# Minibinder interactions with a PilT protein domain protein

The target is a PilT protein domain protein from Thermoproteota.

Target sequence: MSRRGLRLLLDTSFLLPVLGFETSQRVMRALPRLAGHELYYSEISLLEALWKIVKVLRGRPAGDIQRVVEGVQAIRDSMSHAPMTAEAVEQAIRMYMMGHRDMVDNLLYSIALANNLTLLTIDDSLVEFIRRHKLPEEHITTPEEL

Starting binder: MTKSEKALFNMVYGYIVREIEKAKEKGEDPSELRERLEELKEAYESESDDIEEAFEKAIEAVQ

Folding the sequences together gives this model.
């Protein structure tokens, strides 16, 4: 059954197309399923995207930089901001101490939890970690579950 | 136009533009992709009540 009216915090892979960069085919197949949901972004994802982008910009035209700049503005104009709260920081640290060493994923999930959002992710290892440790599953989903 | 629809437009538009660029770099004909891009842009700019259907049609064309 498809889920309706979620408030989705998008992981980094979903933001890359707006910035003019390739993303996984799994993300592209999911785009029609985003219709009808409220879309949120975190500056944590923007930072992660920028690190990925600068690694591939070597040898690329300066016009790609301008597209990134315009894409960030489009994200800020068309999506809602999900703030990193003190509660999210605490939860992310606890996830690290439980064994999940990817702090970007920890922060994104914890931001979703603290803001009563649902993290939309293609990271199956994060989803498995959440389930194995019995963390709230209503705050994480995959494109296939939409 | 909702914020979510604007965000989805930005994602799909950006992806199609990239696919057009890739087709041109490979020497392939981008005409079909350009047509889908123009249809998406027109549906978005006219604020069509069927905007969700227009997004689905445009995304299907690039898959």
């Amino acid at each position: 059954m498809s889920r309706r009216g979620l408030r989705l915090l998008l992981d980094t892979s979903f933001l890359l197309p707006v910035l003019g960069f390739e993303t996984s085919q799994r993300v592209m197949r999911a785009l029609p399923r985003l219709a009808g949901h409220e879309l949120y972004y975190s500056e944590i994802s923007l930072l992660e995207a920028l690190w990925k982008i600068v690694k591939v910009l070597r040898g690329r035209p300066a016009g790609d930089i301008q597209r990134v700049v315009e894409g960030v503005q489009a994200i800020r104009d068309s999506m809602s901001h999900a703030p990193m709260t003190a509660e999210a920081v605490e939860q992310a640290i606890r996830m690290y101490m439980m064994g999940h060493r990817d702090m970007v994923d920890n922060l994104l999930y914890s931001i979703a939890l603290a803001n009563n959002l649902t993290l939309l992710t293609i990271d199956d290892s994060l989803v498995e970690f959440i389930r194995r440790h019995k963390l709230p599953e209503e705050h994480i989903t995959t494109p296939e579950e939409l | 136009m909702t914020k979510s629809e604007k965000a989805l437009f930005n994602m799909v538009y950006g992806y199609i533009v990239r696919e057009i660029e890739k087709a041109k770099e490979k020497g392939e004909d981008p005409s079909e992709l350009r047509e889908r891009l123009e249809e998406l842009k027109e549906a978005y700019e006219s604020e069509s009540d069927d905007i969700e259907e227009a997004f689905e049609k445009a995304i299907e064309a690039v898959q």

All structures and binding effects described here come from computation, and none was measured in a laboratory.

## Helix 1 and the binder's C-terminus

The first design made the edit V12I in binder helix 1, where Val12 only grazed target Leu31. It was computed to be favorable and became the parent. Ile12 touched Leu31 just as lightly, but binder Leu8 gained contact with target Leu34, and the backbone of binder Val62 hydrogen-bonded to target Gln25. The extra methylene group may have helped its neighbors settle.

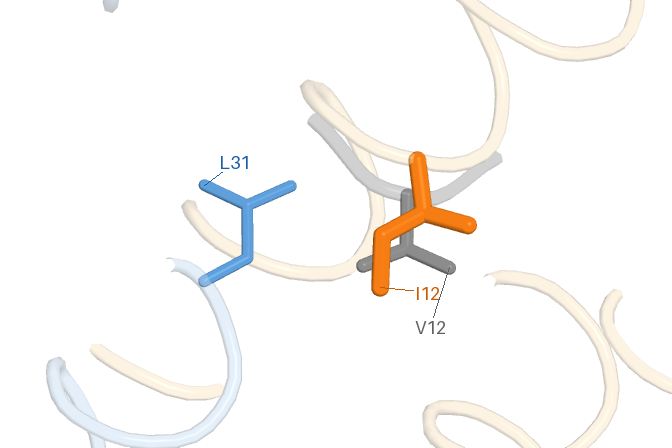
V12I beside target Leu31, with the old side chain in gray, the new one in orange and target residues in blue. These views use one predicted model apiece and draw its polar contacts as dashes; a bond that most other predictions lack is treated as absent in the text.

Q63H replaced the binder's terminal glutamine, which brushed target Gln25. By the model, this design was less likely to bind than the parent. It could not be placed reliably on the target, and the light original contact offered little explanation.

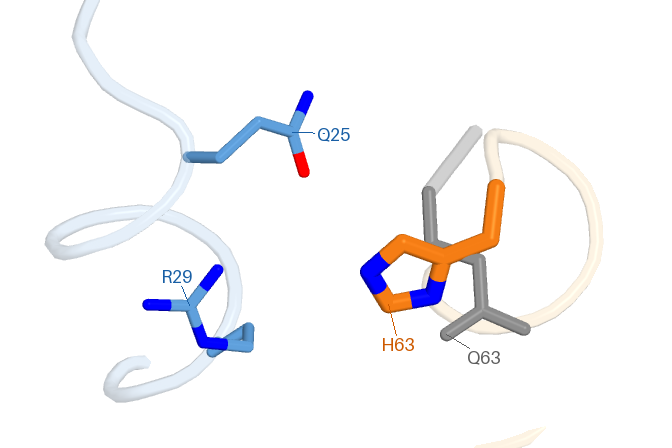
Q63H with target Gln25 and Arg29.

Back in helix 1, K6H changed a lysine that lay at the edge of target Ser78. The edit was computed to be unfavorable. His6 kept that faint contact, while binder Ser4 gained a hydrogen bond to the backbone of target His37 and binder Val62 lost its bond to target Gln25. These distant shifts gave no clear cause.

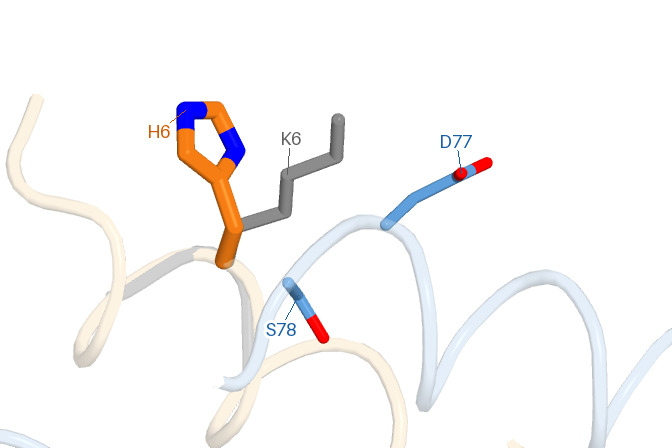
K6H with target Asp77 and Ser78.

## Helix 1 opposite target Arg67 and Val18

E21A removed the helix 1 glutamate that formed a salt bridge with target Arg67. The model rated the design less likely to bind, and its position on the target was uncertain. Alanine can offer arginine neither a charge nor a side-chain hydrogen bond, which may have mattered.

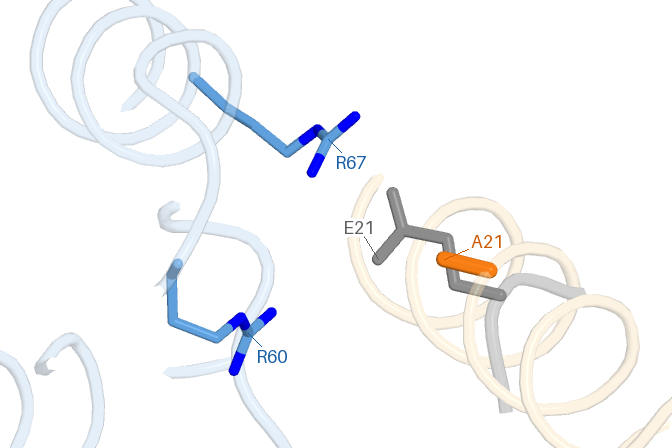
E21A with target Arg60 and Arg67.

Binder Asn10 rested against target Val18 and hydrogen-bonded to target Ser78. Changing it to threonine, N10T, was computed to be strongly unfavorable, and no dependable binding arrangement emerged. Threonine branches right beside the backbone, so it may have fitted poorly here or strained the helix.

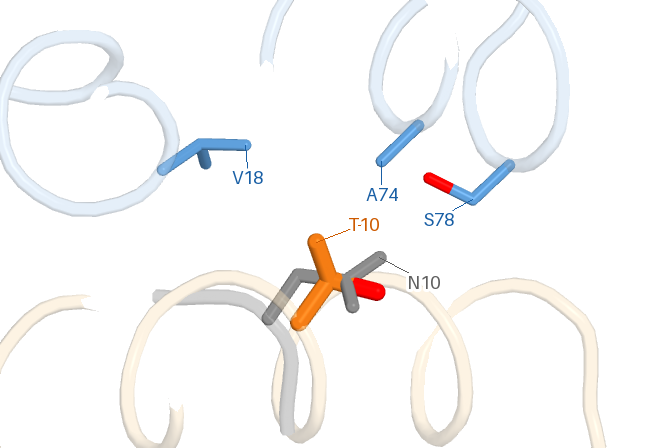
N10T with target Val18, Ala74 and Ser78.

E21H put histidine in place of the binder glutamate paired with target Arg67. This design was less likely to bind, by the model, which could not settle where it sat. A mostly neutral ring was probably a poor substitute for a flexible, polar side chain facing arginine.

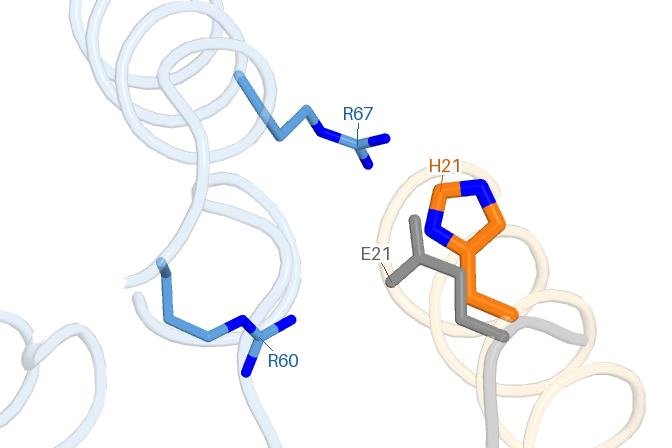
E21H with target Arg60 and Arg67.

N10H offered histidine at the site where binder Asn10 met target Val18 and Ser78. The edit was computed to be favorable and joined V12I in the parent. His10 gave up the Ser78 hydrogen bond but lay against target Val18 and Ala74. Binder Arg18 also met target Glu22, and binder Val62 traded its bond to target Gln25 for contact with target Met28. The flat ring may have covered this nonpolar patch better, without threonine's branching.

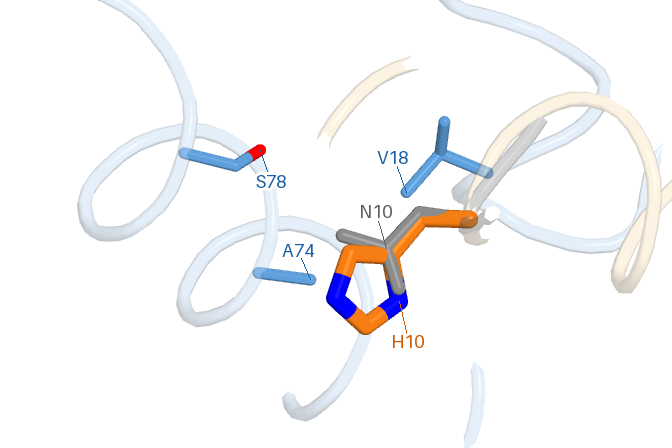
N10H with target Val18, Ala74 and Ser78.

## The middle of helix 1 and its polar flank

L8I reshaped a helix 1 side chain nestled against target Leu31, Leu34 and Ala35. The model judged this design more likely to bind, so it became the parent. Ile8 kept the same partners. In helix 3, binder Glu52 reached target Ala35 and binder Phe55 reached target Pro32, although the new contacts of binder Arg18 and Val62 disappeared and binder Glu21 drew near the like-charged target Asp64. Isoleucine plausibly preserved the hydrophobic fit while letting helix 3 sit differently.

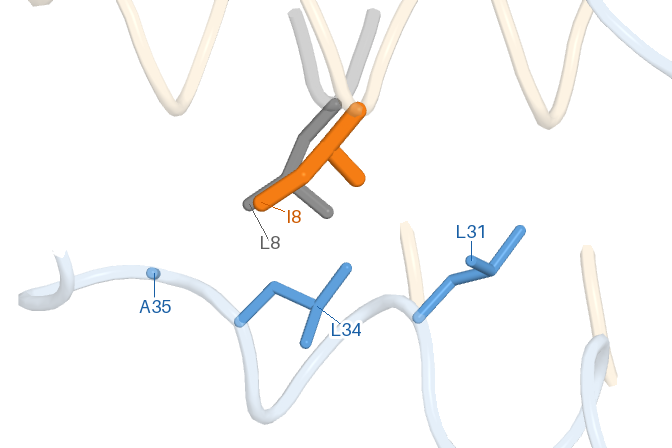
L8I with target Leu31, Leu34 and Ala35.

The next design combined H10D and E21Q. Binder His10 had touched target Val18 and Ala74, while binder Glu21 had bridged to target Arg67 close to target Asp64. Together the edits were computed to be about neutral, and the parent was retained. Asp10 kept only Val18, and Gln21 had no consistent partner. Binder Lys6 met target Ser78, and the backbone of binder Gly14 hydrogen-bonded to Arg67. These gains, with relief from the Asp64 repulsion, may have offset the losses. Neither edit could be judged alone, but the salt bridge appeared dispensable in this setting.

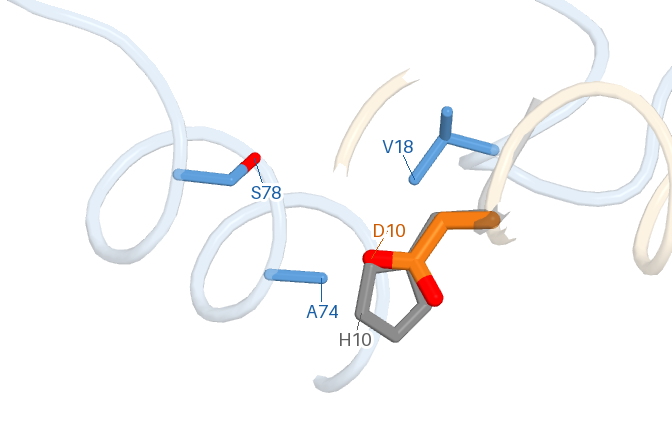
H10D with target Val18, Ala74 and Ser78.

I8K introduced a charge where binder Ile8 met target Leu31, Leu34 and Ala35. The result was less likely to bind, by the model. Lys8 hydrogen-bonded to the Leu31 backbone and still touched Leu34, but target Ala35 lost contact with both this position and binder Glu52. Binder Met11 also left Leu34. The hydrogen bond probably could not repay the loss of nonpolar packing.

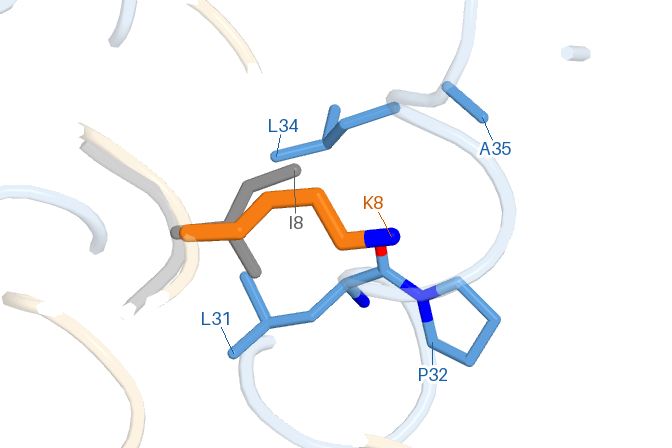
I8K with target Leu31, Pro32, Leu34 and Ala35.

G14A added a methyl group where binder Gly14 skimmed target Pro17 and Gly20. The predicted likelihood of binding was essentially unchanged, and the edit was not kept. Ala14 reached target Val18, but binder His10, Met11 and Ile12 lost contact with target Val18, Leu34 and Leu31, respectively. The methyl seemed to redistribute packing without adding to it.

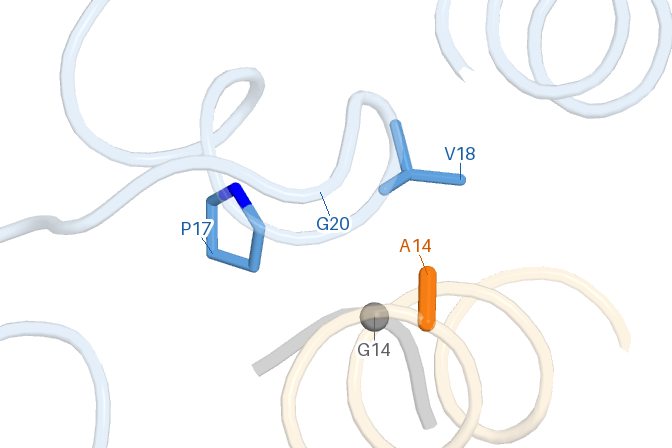
G14A with target Pro17, Val18 and Gly20.

Binder Ala7 sat against target Ser78 and Met79. A7Y was computed to be strongly unfavorable, leaving the binder without a trustworthy placement. Tyrosine was probably too large for a spot where the helix approached the target so closely.

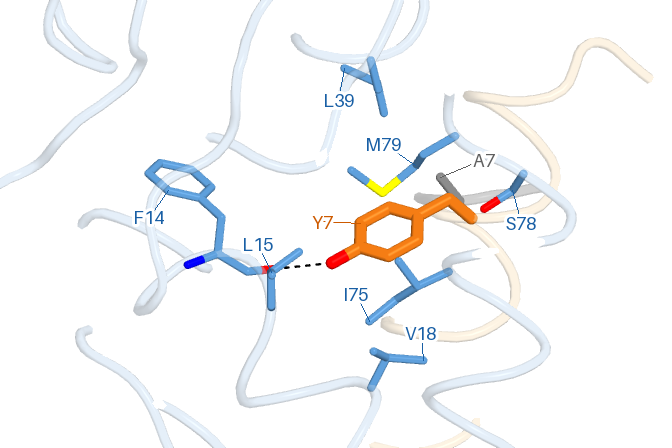
A7Y with target Ser78, Met79 and neighbors including Phe14, Leu39 and Ile75.

## Helix 3 and the target's Met28 to Ala35 stretch

I59V shortened a helix 3 side chain lying on target Met28 and Pro32. By the model, the design was more likely to bind, and it took over as parent. Val59 held both contacts. Binder Met11 additionally reached target Leu10 and Met79, binder Arg18 regained target Glu22, and binder Glu21 moved away from target Asp64. The smaller side chain may have let helix 1 seat more closely.

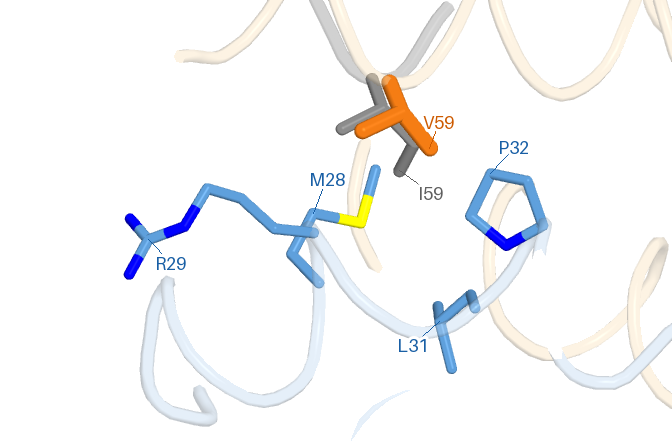
I59V with target Met28, Arg29, Leu31 and Pro32.

E19R and E52V came together, replacing binder Glu19 in helix 1, which had no lasting target contact, and binder Glu52 in helix 3, which leaned on target Ala35. The pair was computed to be favorable, and both were carried forward. Arg19 lightly touched target Glu22 and Gln25, and Val52 grazed target Pro32 and Ala35. Binder Tyr15 gained target Glu22, while the contacts just acquired by binder Met11 and Arg18 vanished. A positive charge near Glu22 or a nonpolar group near Pro32 could have helped, but their effects could not be separated.

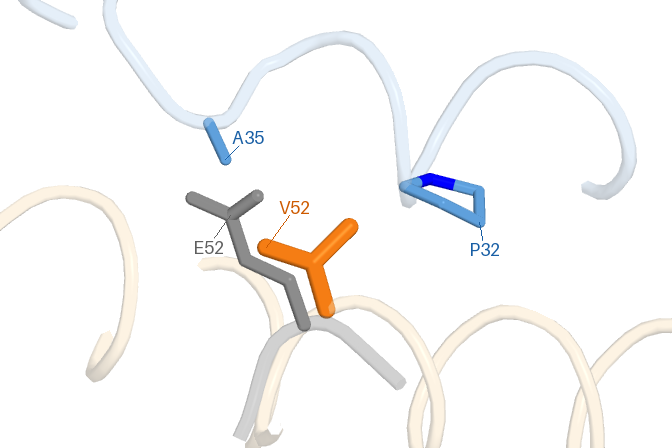
E52V with target Pro32 and Ala35.

## Helix 1 at positions 4 and 11

S4R enlarged a binder serine that hydrogen-bonded to the backbone of target His37 and touched target Leu39. The model found this design less likely to bind. Arg4 kept those interactions, pressed against target Ala35 and His37, and added a hydrogen bond to the Ala35 backbone. The richer contacts did not explain the result, though confining a long, charged side chain may have carried a cost.

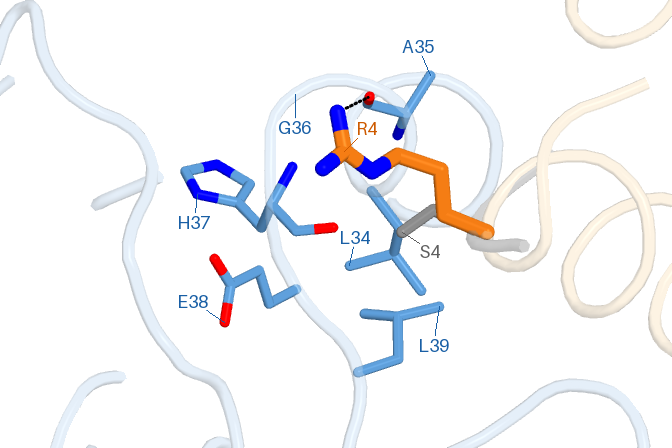
S4R with target Leu34 through Leu39.

M11Q made polar the binder methionine that lay among target Val18, Leu31 and Leu34. It was computed to be strongly unfavorable. Gln11 hydrogen-bonded to the backbones of target Phe14 and Val18 and touched target Pro17 and Val18, but no longer reached either leucine. Those bonds apparently could not replace hydrophobic filling of the pocket.

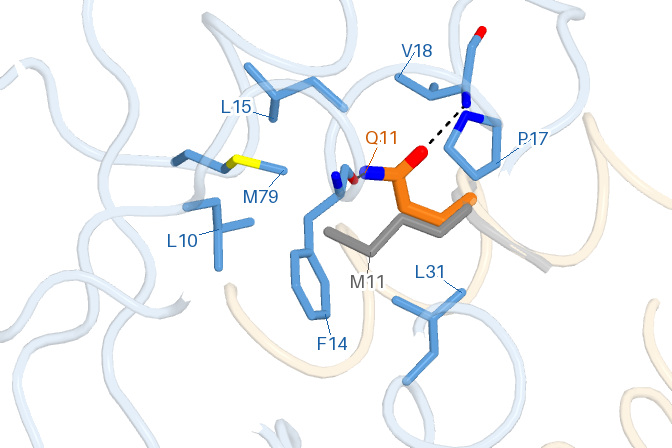
M11Q with target Phe14, Pro17, Val18, Leu31 and their neighbors.

## What the target favors

The best design carried L8I, N10H, V12I, E19R, E52V and I59V. By the model, it was far more likely to bind than the starting binder, and its interface was predicted with confidence.

Final binder: MTKSEKAIFHMIYGYIVRRIEKAKEKGEDPSELRERLEELKEAYESESDDIVEAFEKAVEAVQ

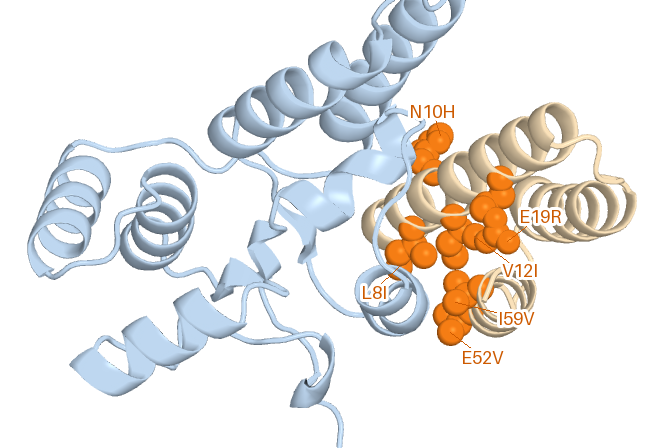
The whole final complex, with the target in pale blue, the binder in pale orange and side chains that differ from the start as orange spheres.

The predictions favored a hydrophobic core on helix 1, with binder Ile8, Met11 and Ile12 around target Leu31, and Met11 also reaching target Val18 and Leu34. Binder position 7 suited a small residue against target Ser78 and Met79, position 4 suited serine at the target His37 backbone, and position 10 suited histidine beside target Ala74. On helix 3, binder Phe55 and a compact Val59 covered target Pro32, with Val59 also meeting target Met28.

Around that core, binder Tyr15 hydrogen-bonded to target Gln25, and binder Lys22 and Glu21 formed salt bridges with target Glu22 and Arg67, respectively. Arg19 and Val52 were supported only as a pair.

The predictions argued against lysine at binder position 8, glutamine at 11, a bulky ring at 7, threonine at 10, and alanine or histidine at 21. Arginine at 4 and histidine at 6 or 63 also fared worse. Where an edit traded nonpolar packing in the core for backbone hydrogen bonds, the model preferred the packing.